# Designing a minibinder against a Bacteroidota endonuclease

A phenylalanine, a flat and greasy ring, closes a short strand in the target, an endonuclease from Bacteroidota. The binder is a 94-residue miniprotein. All structures and outcomes here come from computation, and none from measurement.

Target sequence: MGKNGYVYIVSNTHRTMFYIGVTSDLESRAYQHENGLMKGFSKKYNCVDLIYYEVFNHIEPAIAREKVLKKWKREWKERIILEMNPEMRRLNDEVFRFN

Starting binder: DEEILREIDRIVEEAMRRFKEITGNTYRIERRSPEDLLGPAPDLLLKFGLYAIRITEYDKSGEQIGAARNIFFNVEDLDEALDNYLRMALARRR

Predicted starting complex, target first:
Amino acid sequence: MGKNGYVYIVSNTHRTMFYIGVTSDLESRAYQHENGLMKGFSKKYNCVDLIYYEVFNHIEPAIAREKVLKKWKREWKERIILEMNPEMRRLNDEVFRFN
Amino acid sequence: DEEILREIDRIVEEAMRRFKEITGNTYRIERRSPEDLLGPAPDLLLKFGLYAIRITEYDKSGEQIGAARNIFFNVEDLDEALDNYLRMALARRR
């Protein structure tokens, strides 16, 4: 049973900080961010709003993609976010409805 | 190669009709170039044999619902990826 891989970006209220992650369970991971259950950078800067994600049918390419994105300039990250989510609105509710 | 791309396009066309019948909304599903979606690292897709589609959902008035979704897949998993997307789209409506 193959699981999807997800590369995602969460951000703070003012959208001044981007945190990039990878997971096989986007709903669970978004819940962890929103409820302060993550450690480190994202918790320290309150990055709880999911504003972007990409779907891969396997986790391995998602992990490789995450490593690439982490090295990108902010401008490049903003471009892909704005192409899919021009208002940088919270996508958390969409993900939580996956049951 | 060209046969694979035609197969993807055929599956995608059928999915757009099926999704509209099931949900009542309109879906635009486009095959996308890896370069357009992944930036300067297209070798990643080639290494894993991936193709990409972008799905956008529109309501009956023609307004986009939520964010567009980029999906990366091996061809043999495309039907499953589309079914998974539909399930998620239906879940959003509750």

That phenylalanine is the target's F56. Each trial makes replacements in the template, the best binder so far. The first template has no reliable placement on the target.

## Trial 1

R32Q removes a charge from a binder loop, and L44I reshapes a side chain in helix 2. Neither original has dependable contacts. In this variant, the binder's predicted hold on the target is essentially unchanged. Its placement stays uncertain.

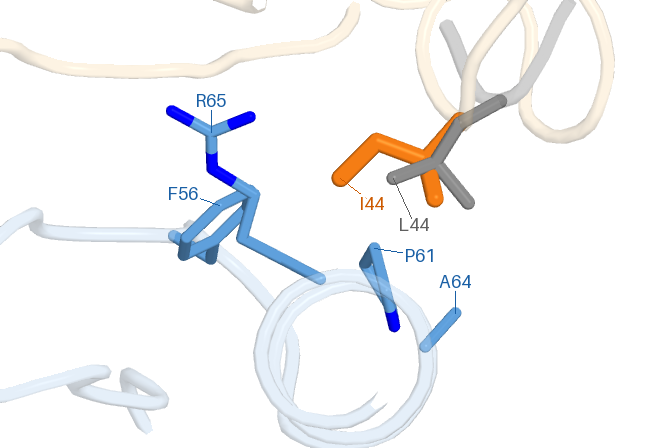
L44I beside target F56, P61, A64 and R65, with the old side chain gray, the new one orange and target residues blue. Only one of the repeated predictions is pictured each time, with dashes for its possible hydrogen bonds; the text counts only contacts that most of the models share.

## Trial 2

G39S adds a hydroxyl at a loop position with no established partner. Relative to the template, it seems to leave complex formation unaffected. The serine only grazes target W72, probably too lightly to matter.

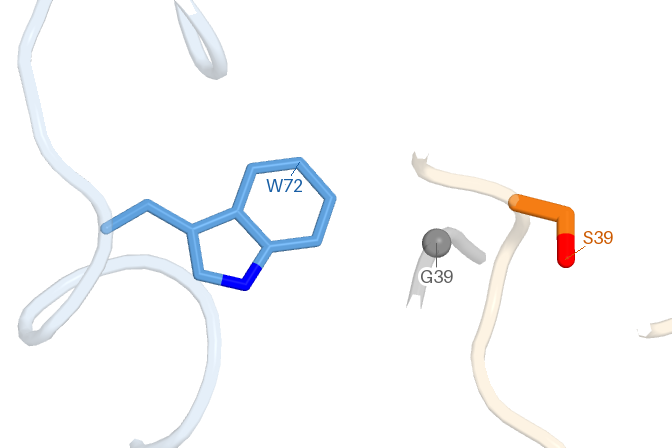
G39S near target W72.

## Trial 3

N70Y in strand 3 comes with N84Y and A91E in helix 3, all at positions without settled contacts. It seems that the trio is inconsequential for predicted binding. Y70 pairs its backbone with target V55, rests against E83 and M84, and hydrogen-bonds to E83. Y84 hydrogen-bonds to target Y6, while E91 brushes R97. These contacts bring no clear gain, so the template stays.

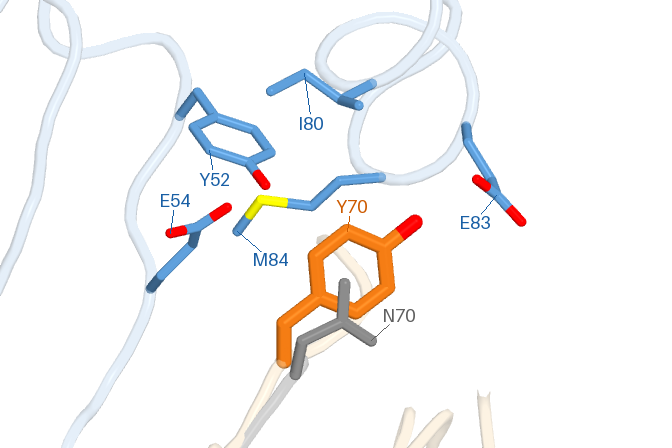
N70Y with target Y52, E54, I80, E83 and M84.

## Trial 4

R32K, G39F and L50F alter loop residues that lack reliable partners. All told, the variant is predicted to bind more weakly. With no trustworthy complex before or after, contacts cannot explain the drop.

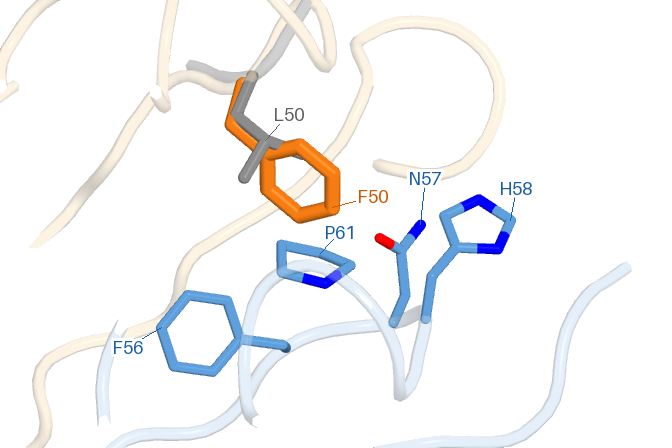
L50F with target F56, N57, H58 and P61.

## Trial 5

N84Q lengthens an amide in helix 3, and R94N removes the last residue's positive side chain. Neither original has a defined contact. Our model estimates that the pair does not change binding. The binder still finds no definite position.

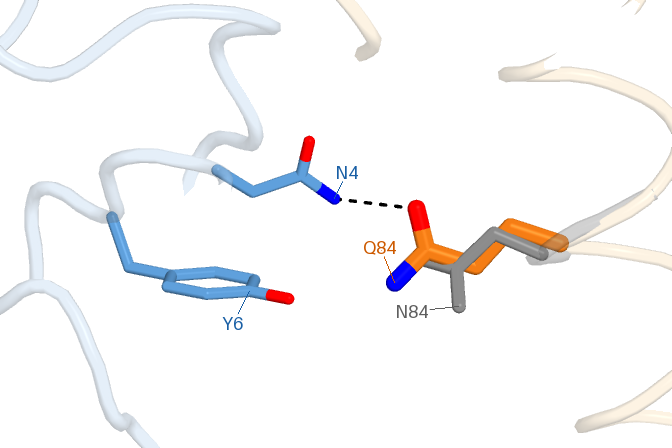
N84Q near target N4 and Y6.

## Trial 6

G39V puts a branched side chain on the loop glycine, which has no known partner. The binder's computed hold is about the same. Placement remains unresolved, and the starting design remains the template.

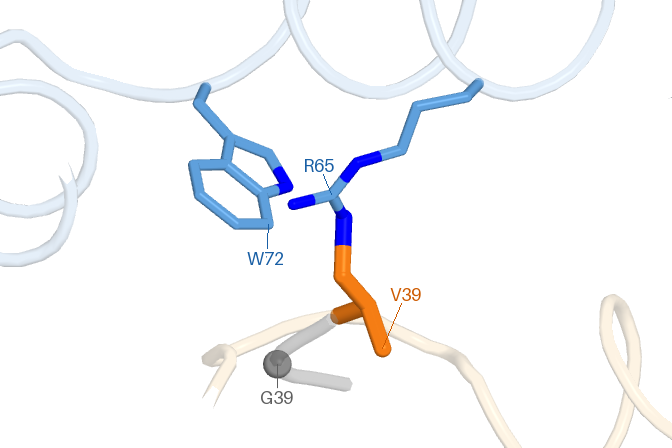
G39V near target R65 and W72.

## Trial 7

L37F, L38G and A67V change loop residues with no dependable contacts. Relative to the template, they seem to strongly favor complex formation, and all are carried forward.

The binder now has a defined placement. F37 and G38 make backbone hydrogen bonds to target R65 and R79, respectively. V67 nestles against target M84, N85 and L91, with a backbone hydrogen bond to E94. Valine plausibly fills this partly greasy patch better than alanine, and glycine may let its loop bend, but no single replacement can take the credit.

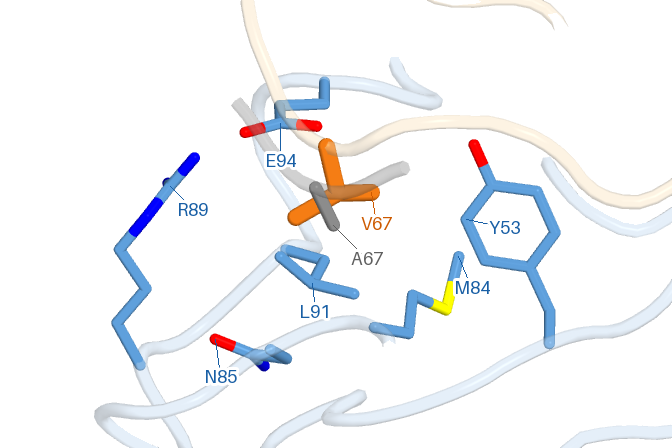
A67V among target Y53, M84, N85, R89, L91 and E94.

## Trial 8

F72V shrinks a strand 3 residue that lies against target E54 and F56 and pairs its backbone with V55 and N57. It seems that F72V is unfavorable to predicted binding.

Valine keeps the pairing and the F56 contact but no longer reaches E54. Binder L45 and L50 lose F56, and G38 loses R79, although F37 and L44 gain contacts. The ring probably supports packing around F56 that backbone bonds alone cannot maintain.

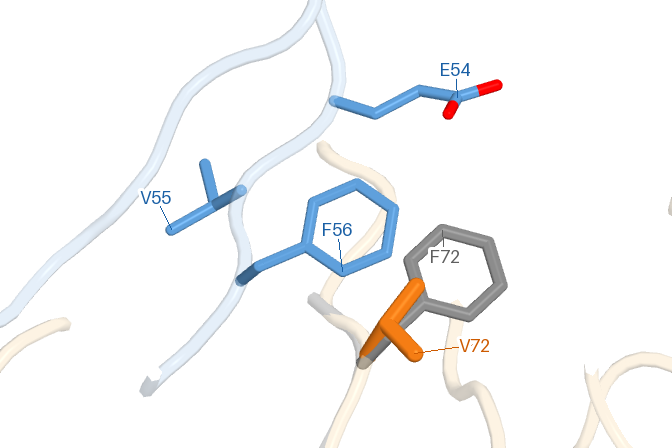
F72V against target E54, V55 and F56.

## Trial 9

F48W enlarges a helix 2 ring that rests on target P61 and A64. N70W replaces a strand residue whose backbone pairs with target V55. All told, the variant is expected to bind more weakly.

Those contacts survive, W48 adds target E60, and L44 meets R65. However, binder P40, L45 and I71 lose W72, F56 and V55, respectively. Either bulky indole may displace its neighbors.

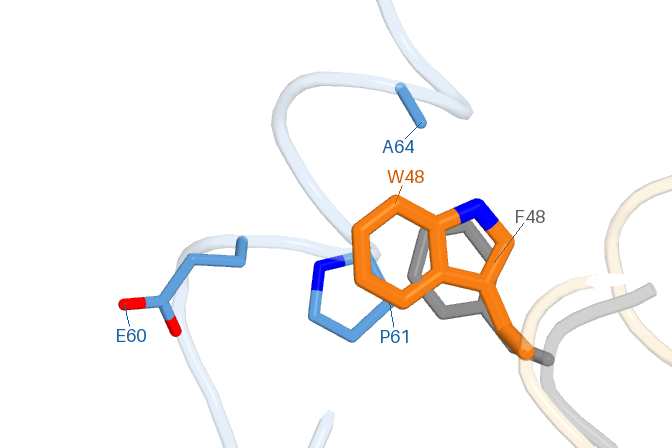
F48W against target E60, P61 and A64.

## Trial 10

R69M replaces a strand 3 arginine that leans on and hydrogen-bonds to target Y53. A81L enlarges a helix 3 residue that just reaches target N57. Our model estimates that the pair boosts binding, and both join the template.

M69 gives up the hydrogen bond but covers Y53 and V55, while L81 still only skims N57. Binder P40 loses W72, and V67 loses its bond to E94. An uncharged, flexible chain likely suits this hydrophobic strand face, though leucine could also contribute by stabilizing its helix.

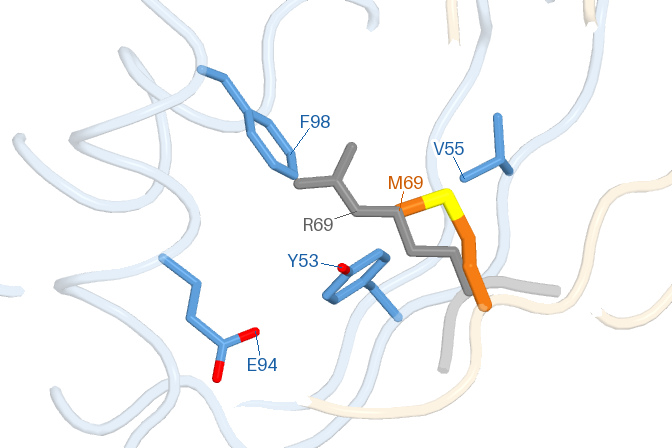
R69M with target Y53, V55, E94 and F98.

## Trial 11

F37S changes the loop residue whose backbone bonds to target R65. In helix 2, L44F and F48G replace residues touching A64 and, for F48, E60 and P61 as well. The binder's modelled hold is weaker.

S37 loses the bond, F44 meets target F56 and R65, and G48 has no lasting contact. Uncovering the target helix is a plausible cost, as is glycine's poor fit within a helix, but the effects cannot be separated.

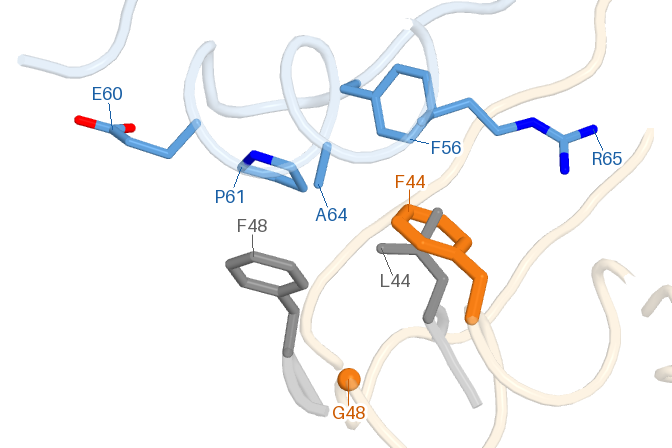
L44F and F48G with target F56, E60, P61, A64 and R65.

## Trial 12

L50V shortens a loop residue touching target F56 and P61. R92E reverses a helix 3 charge lying against target R97 and F98. Relative to the template, the pair seems to leave complex formation unaffected, and neither is kept.

V50 retains only P61, and E92 hardly reaches R97. The lost contacts may be dispensable, or relief of repulsion with R97 may offset them.

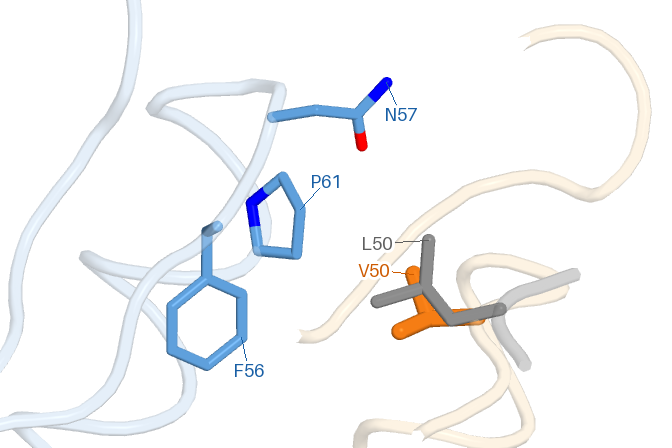
L50V with target F56, N57 and P61.

## Trial 13

R32K shortens a loop residue that forms a salt bridge with target E83. F72R replaces the ring lying over target E54 and F56. It seems that this combination is unfavorable to predicted binding.

K32 loses the bridge. R72 keeps the packing and backbone pairing and gains a salt bridge to E54, but sits near the positive target R65. Repulsion there, the missing ring or the lost E83 bridge could outweigh that gain.

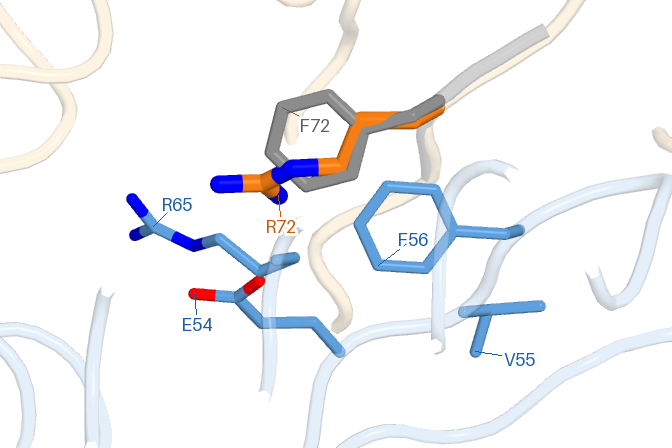
F72R with target E54, V55, F56 and R65.

## Trial 14

Three loop positions change: L50V beside target F56 and P61, A68K at the fringe of M84, and N74A, where the backbone bonds to N57. All told, the variant is predicted to bind more weakly.

V50 again loses F56, K68 only brushes E83 and M84, and A74 keeps its bond. Binder R54 loses a hydrogen bond to the E83 backbone, while P40 and V67 gain packing. Since L50V was tolerated alongside R92E, the other replacements are suspects, but the contacts give no clear cause.

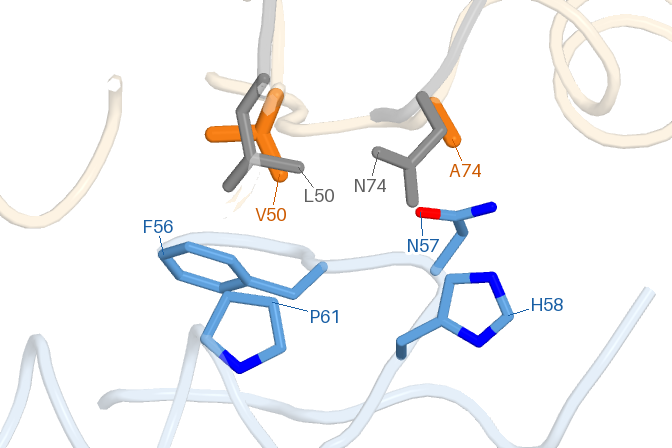
L50V and N74A with target F56, N57, H58 and P61.

## Trial 15

A91G removes a helix 3 methyl group that scarcely meets target F98. Our model estimates that it does not change binding, and the template stays.

G91 loses contact, while binder I71 and Y85 reach F98. R54 again loses its bond to the E83 backbone, so that loss alone is unlikely to explain trial 14.

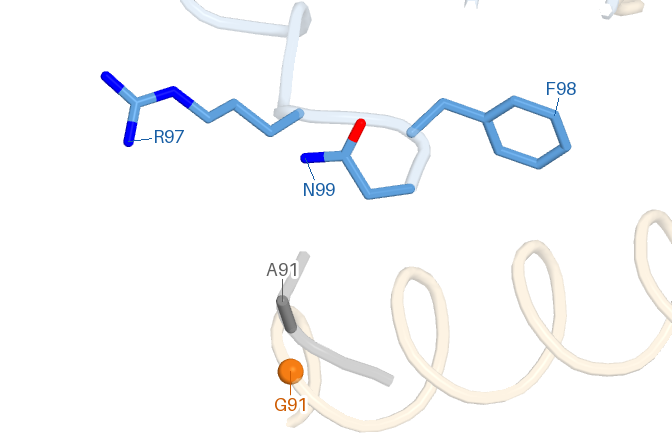
A91G near target R97, F98 and N99.

## Trial 16

N84W places an indole on helix 3, where asparagine has no persistent target contact. The binder's predicted hold is stronger, and W84 enters the template.

The ring settles against target Y6, V55 and F98, while binder V67 gains Y53 and recovers its bond to E94. Tryptophan probably bridges a hydrophobic patch beyond asparagine's reach. Tyrosine and glutamine brought no gain here, but both came with other replacements in a template lacking a stable placement.

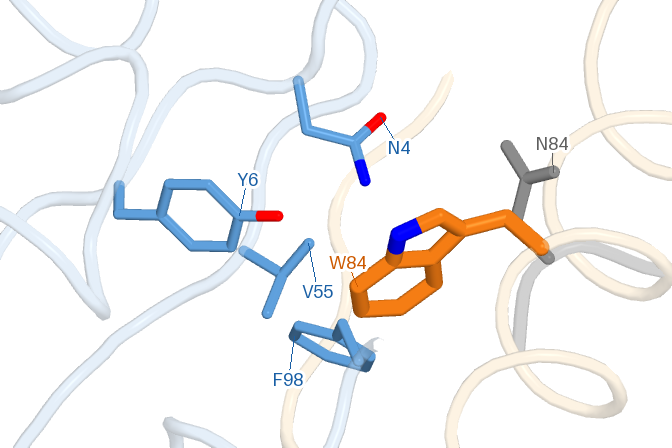
N84W with target N4, Y6, V55 and F98.

## Trial 17

R54Q neutralizes a strand 2 residue salt-bridged to target E83. N70G strips the side chain from a residue paired with V55, and F72Y adds a hydroxyl to the ring over E54 and F56. Relative to the template, the set seems to strongly disfavor complex formation.

Q54 loses the bridge, while G70 and Y72 preserve their positions' contacts. Binder F37 loses R65, V67 loses Y53 and N85, and M69 gains E83 and M84. The missing charge and a strand loosened by glycine are plausible causes, though tyrosine is not cleared.

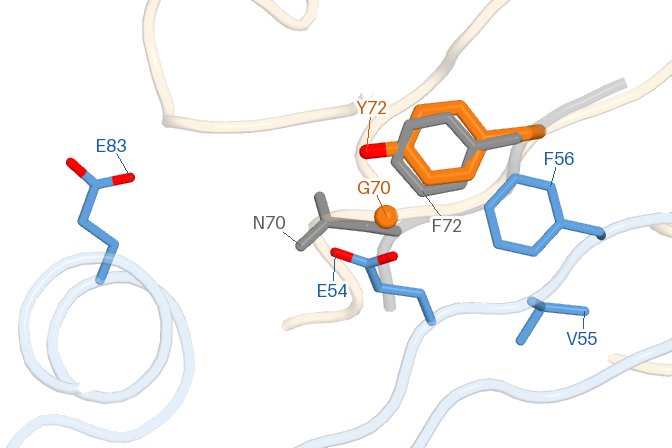
F72Y and N70G with target E54, V55, F56 and E83.

## What the target wants

The best design, from trial 16, carries L37F, L38G, A67V, R69M, A81L and N84W. It has a confidently modelled interface and is predicted to bind far better than the start.

Final binder: DEEILREIDRIVEEAMRRFKEITGNTYRIERRSPEDFGGPAPDLLLKFGLYAIRITEYDKSGEQIGVAMNIFFNVEDLDELLDWYLRMALARRR

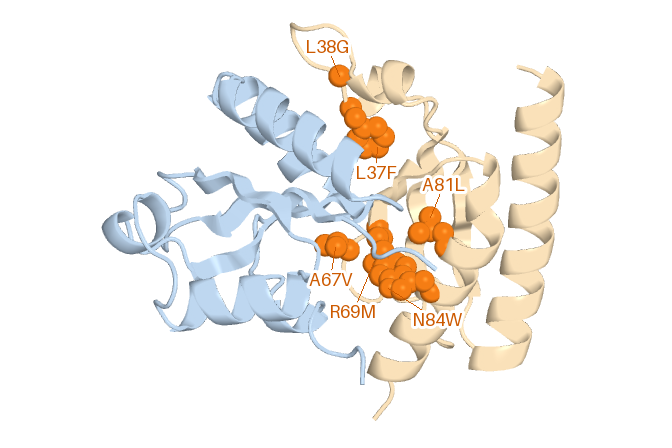
The final complex, with the target pale blue, the binder pale orange and side chains that differ from the start as orange spheres.

The predictions favor a binder strand whose backbone, at positions 70 and 72, pairs with target V55 and N57, surrounded by hydrophobic side chains. Binder F72 covers E54 and F56, and W84 spans Y6, V55 and F98; these large rings have the clearest individual support. Binder V67 fits beside M84 and L91, M69 and I71 cover V55, and L44 and F48 meet the helix around A64. At the polar rim, binder R32 and R54 form salt bridges with E83, and D77 hydrogen-bonds to N57 and H58.

The predictions argue against shrinking F72 to valine. More tentatively, because the replacements came in groups, they discourage arginine at 72, glycine at 48 or 70, tryptophans at 48 and 70 together, and giving up either arginine that pairs with target E83.